# Fitting a helical minibinder to a LuxR-type domain

The starting design is a 73-residue minibinder that lays its first helix across an HTH luxR-type domain-containing protein from Actinomycetes, possibly represented here by a single domain.

Target sequence: MRPRHHDPLARLTPREREVLESMAQGLTNQAIAAALTVSERAVEKHIGNIFTKLDLPPSDTHHRRVSAVLRLKG

Starting binder: SPEEAARRELDRAGGRATKLAVEFVELKKRGELSPSEARSIIRKLNEAADRMKTPESREVLRSQARFLERLAQ

Nothing here comes from the lab: structures and outcomes alike are computed predictions.

Early in helix 1, the binder's R8 forms a salt bridge with target E40, and D11 hydrogen bonds to the backbone of target N29 and Q30. Further along, T18, A21, V22 and V25 cover a hydrophobic strip of target V66, V69 and L70, and E26 pairs with target K73. From helix 3, F67 rests against target H63.

Each trial mutates the current lead, meaning the best design so far. Residues belong to the binder unless marked as the target's.

## Helix 1 and its helix 3 neighbor

What does D11F/G14E do? It is predicted to weaken binding greatly, and no reliable pose emerges. Phenylalanine cannot make the aspartate's hydrogen bonds, while glutamate adds bulk where G14 grazes target R65. Either could be responsible.

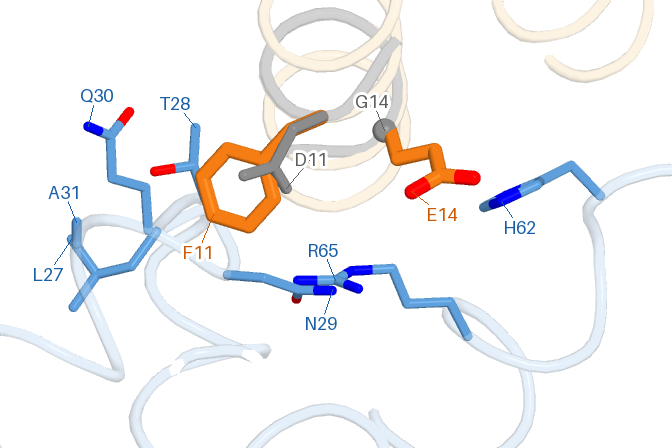
D11F/G14E laid onto the earlier pose, with old side chains gray, new ones orange, and target residues, including N29, Q30 and R65, blue. Throughout, dashed lines are the polar contacts of just the one model drawn; the text counts only contacts that most of the models share.

How does E47T/F67L fare? It is predicted to be tolerated, with no gain, and is not kept. Position 47 makes no steady contact either way. Leucine loses the packing against target H63, and E26 loses its salt bridge, but S63 gains a hydrogen bond to target H63 that may compensate.

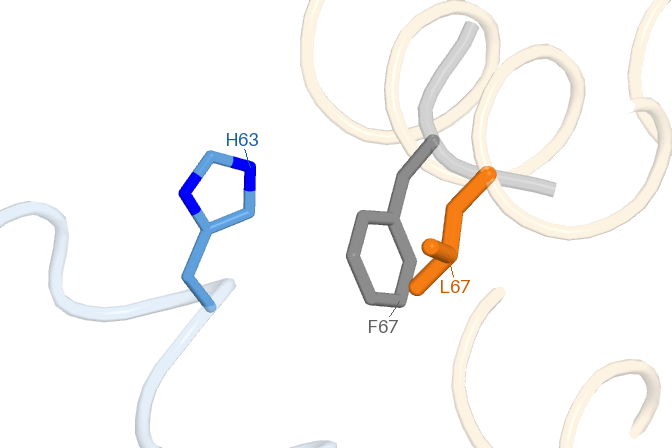
F67L beside target H63.

What about R8S/K29L? This variant badly underperforms in silico and cannot be placed with confidence. R8 lies against target Q30 and pairs with target E40, whereas K29 only brushes the target. Losing the arginine's reach and charge is a plausible cause, though not an isolated one.

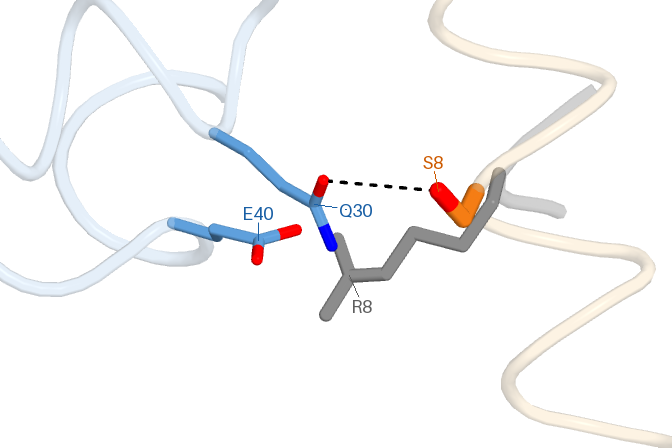
R8S with target Q30 and E40.

Does T18Q/V25F suit the hydrophobic strip? It is predicted to destabilize the complex severely, leaving the pose uncertain. T18 hydrogen bonds to target R65 and touches target V69, while V25 meets target L70. Both replacements are larger and may crowd the interface.

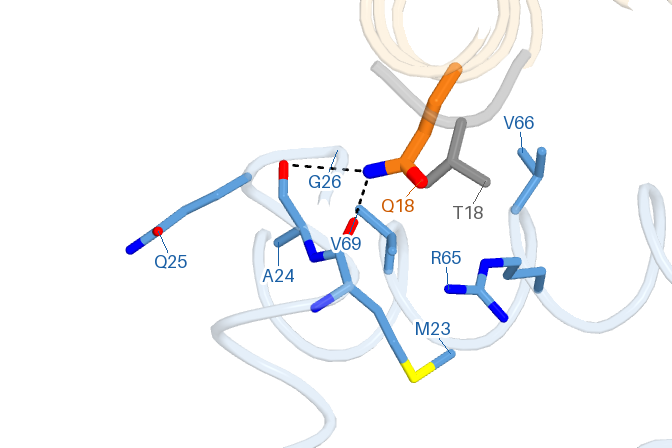
T18Q among target residues including R65, V66 and V69.

And T18D/F67L? It is a far poorer predicted binder, with no dependable pose. Since F67L is tolerated alongside E47T, suspicion falls on the aspartate, which would put a charge against hydrophobic target V69.

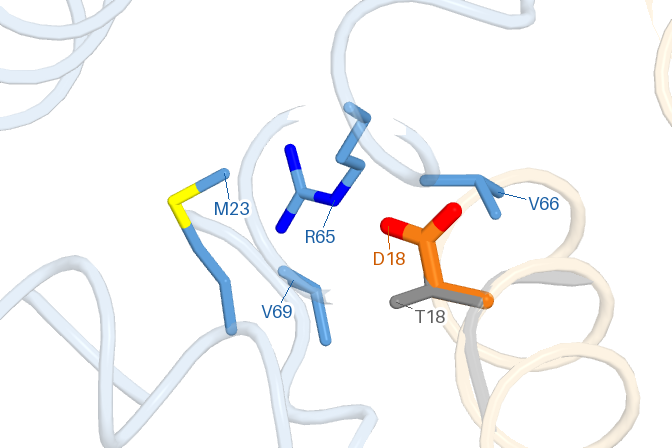
T18D laid onto the earlier pose, near target M23, R65, V66 and V69.

## Around target K73 and the T28 loop

What comes of V25H/E26D? The pair is predicted to strengthen binding and becomes the current lead. Histidine sits against target L70 as valine does, and the shorter aspartate retains the salt bridge to target K73 while giving up the packing there. These contacts do not explain the gain.

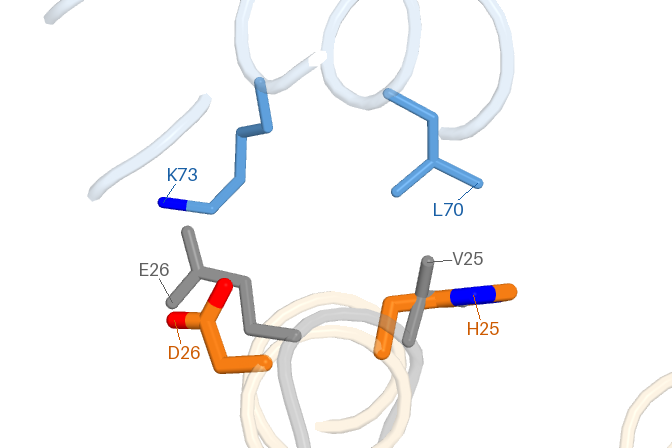
V25H/E26D facing target L70 and K73.

How does the binder take K19S/K29W? The change is predicted to be highly damaging. Position 19 only skims the target with either residue. K29, however, hydrogen bonds to the backbone of target K73 in the current lead, and tryptophan finds no lasting contact, so that loss may matter more.

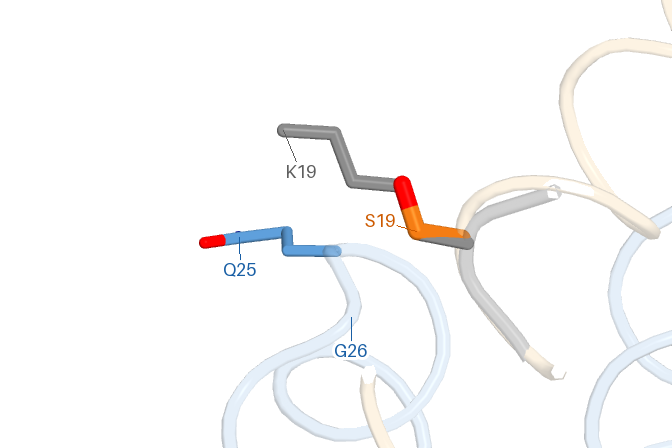
K19S near target Q25 and G26.

What happens with G14S/G15A? It outperforms the current lead in silico, and both mutations carry forward. S14 still only grazes target R65, but A15 now nestles against target T28, and K19 settles on target G26. Replacing flexible glycines may also steady the helix, although neither mutation can be credited alone.

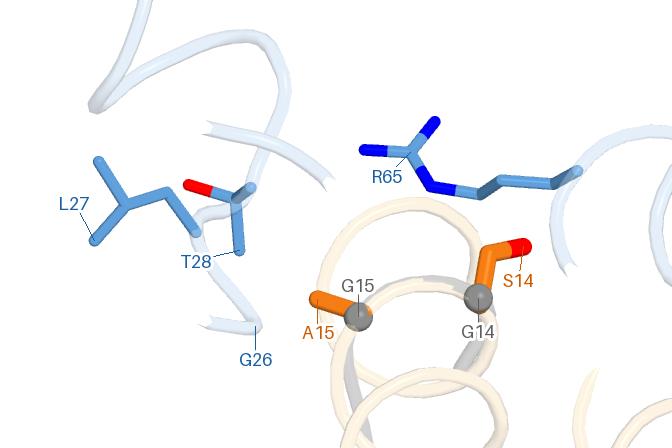
G14S/G15A with target G26, L27, T28 and R65.

## Target H62, H63 and the middle of helix 1

What does Q64R do on helix 3? It is predicted to stabilize the complex and joins the current lead. Glutamine hardly reaches the target, whereas the longer arginine hydrogen bonds to target H63 and lies against target V66. Helix 1 seems to benefit too: L10 and S14 now contact target H62, with S14 making a hydrogen bond.

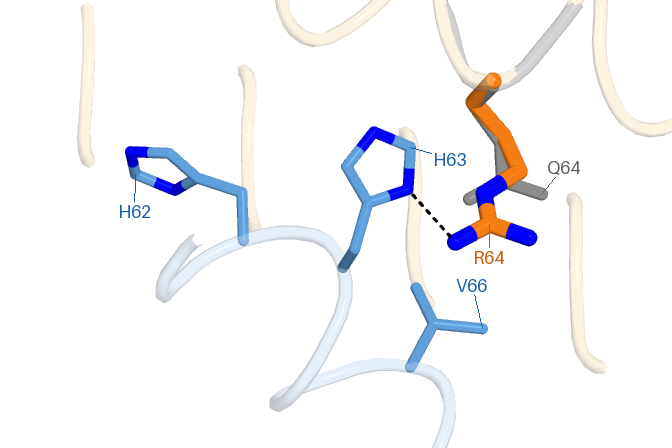
Q64R beside target H62, H63 and V66.

How does T18D behave alone? It is predicted to weaken binding sharply, and no trustworthy pose remains. Threonine rests against target V69, and stripping water from a carboxylate there is probably too costly, even with target R65 nearby.

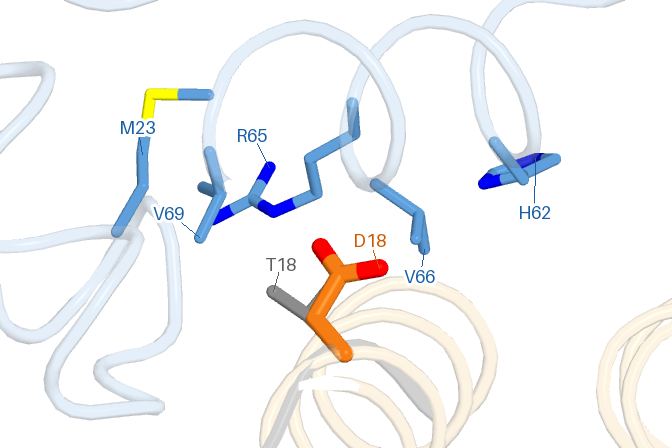
T18D laid onto the earlier pose, near target residues including H62, R65 and V69.

Does the charge reversal R12E matter? Predicted binding is about the same, so the current lead stands. Packing against target T28 fades to a light touch, while R8 gains a hydrogen bond to target Q30. A positive charge at position 12 appears dispensable.

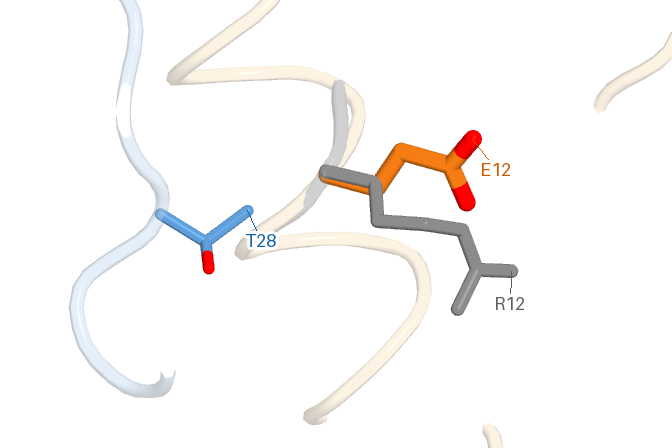
R12E next to target T28.

What about R16I? It is predicted to be tolerated but brings no advantage and is set aside. Neither side chain steadily contacts the target, which fits the neutral result.

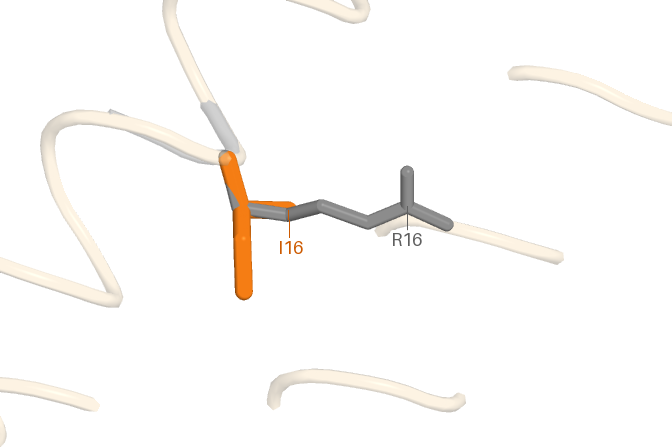
R16I, with no target residue close enough to draw.

## Across the target's V66 and L70 surface

What follows from the double reversion H25V/R64Q? It gives a poorer predicted binder. Valine still meets target L70 and glutamine touches target V66, but the hydrogen bond to target H63 disappears, as do the L10 and S14 contacts with target H62. This mirrors Q64R, though position 25 may also contribute.

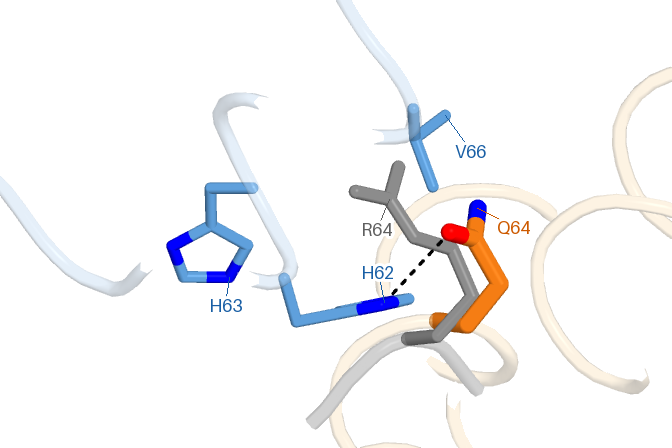
R64Q with target H62, H63 and V66.

How does A21V/D26S compare? It is predicted to destabilize the complex greatly. Valine reaches target L70 as well as V66, and V22 gains packing on target V69, but serine abandons the salt bridge to target K73. The extra hydrophobic contact does not rescue the pair.

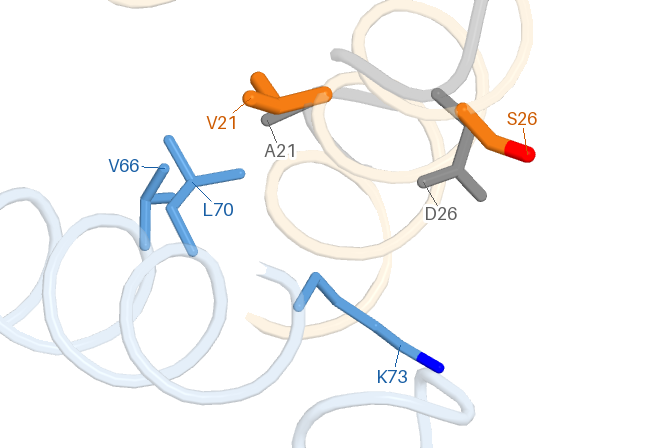
A21V/D26S facing target V66, L70 and K73.

What is the effect of L10H/H25W? The variant underperforms in silico. Tryptophan keeps the contact with target L70, but positions 10 and 14 both let go of target H62. That loss is a likely cause, although the larger ring at 25 cannot be cleared.

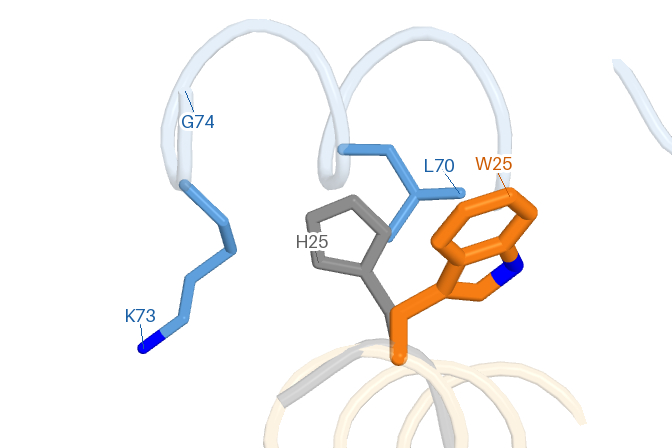
H25W near target L70, K73 and G74.

And S63R/R64K? Together they are predicted to weaken binding. R63 gains a salt bridge to target D60, and V22 contacts target V69. Lysine preserves the hydrogen bond to target H63 but loses the packing on target V66, suggesting that R64 supplies more than charge.

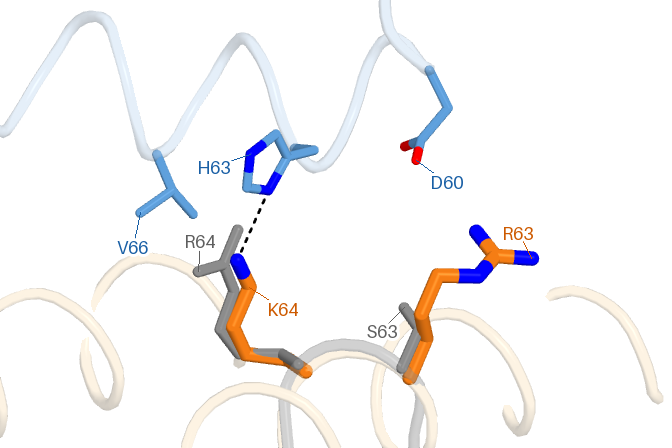
S63R/R64K with target D60, H63 and V66.

What does A21V do by itself? It is predicted to be damaging, though less so than A21V/D26S. Valine again adds target L70 to its contact with target V66, but the branched side chain may fit awkwardly or favor the helix less than alanine. The comparison implies that D26S carries its own cost.

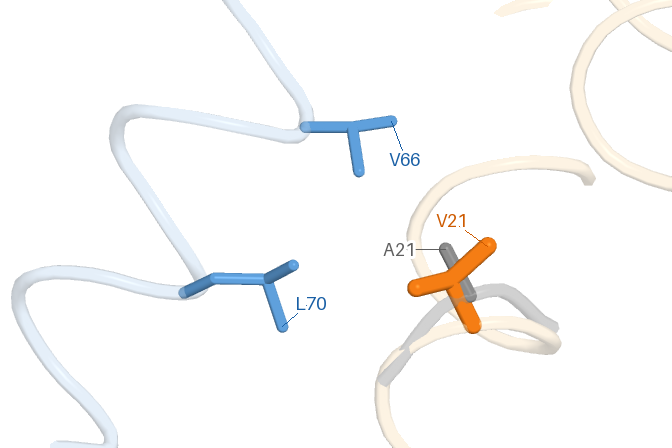
A21V against target V66 and L70.

## Along the binding face of helix 1

How does T18Y/H25Y fare? It underperforms by a wide margin in silico, and the pose shifts. Position 18 leaves target V69 for target M23, I47 and F51, while position 25 moves from target L70 to target L54 and L56. L10 and S14 lose target H62. The original arrangement may lack room for one or both tyrosines.

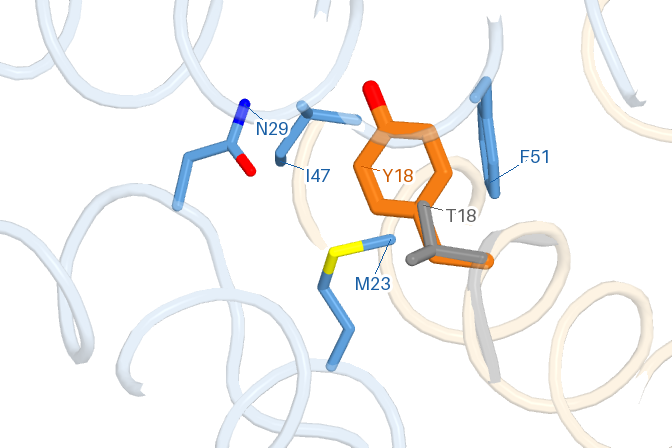
T18Y with the old binder laid onto the new pose, near target M23, N29, I47 and F51.

What does D11W do? It is predicted to be severely damaging, with no credible pose. Despite the like charge of target E40 nearby, aspartate fits against target T28 and N29 and hydrogen bonds to the target backbone at N29 and Q30. Bulky tryptophan probably cannot reproduce that fit or accept those bonds.

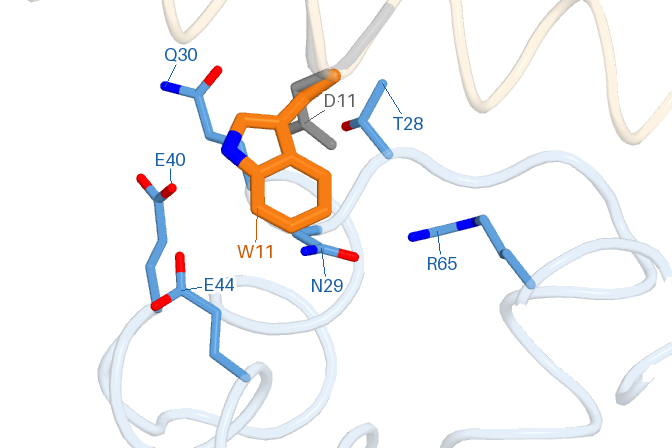
D11W laid onto the earlier pose, near target residues including T28, N29, Q30 and E40.

## The whole interface

The best design carries G14S/G15A/V25H/E26D/Q64R. It is a far better predicted binder than the start, with a confidently modelled interface.

Final binder: SPEEAARRELDRASARATKLAVEFHDLKKRGELSPSEARSIIRKLNEAADRMKTPESREVLRSRARFLERLAQ

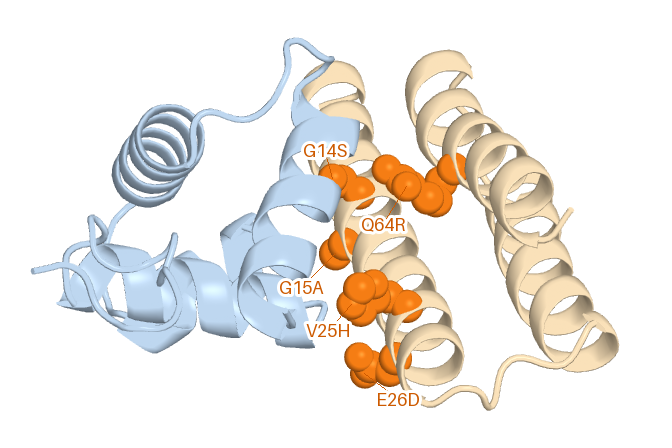
The final complex, with the target pale blue, the binder pale orange, and side chains that differ from the start as orange spheres.

The predictions favor a helix held by polar contacts at both ends. At one end, D11 engages the target backbone at N29 and Q30. At the other, an acidic residue at 26 pairs with target K73. R8 and K29 also look worth keeping, although that evidence comes from paired mutations.

Between these anchors, compact side chains are preferred: T18 against target V69 and A21 against target V66. S14 with A15, and H25 with D26, are favored as pairs. On helix 3, arginine at 64 reaches target H63 and V66 and appears to help L10 and S14 engage target H62.

Positions 12 and 16 accept the changes tried. The predictions argue against aromatic residues at 11, negative charge and probably bulk at 18, and valine at 21, even though it touches more of the target.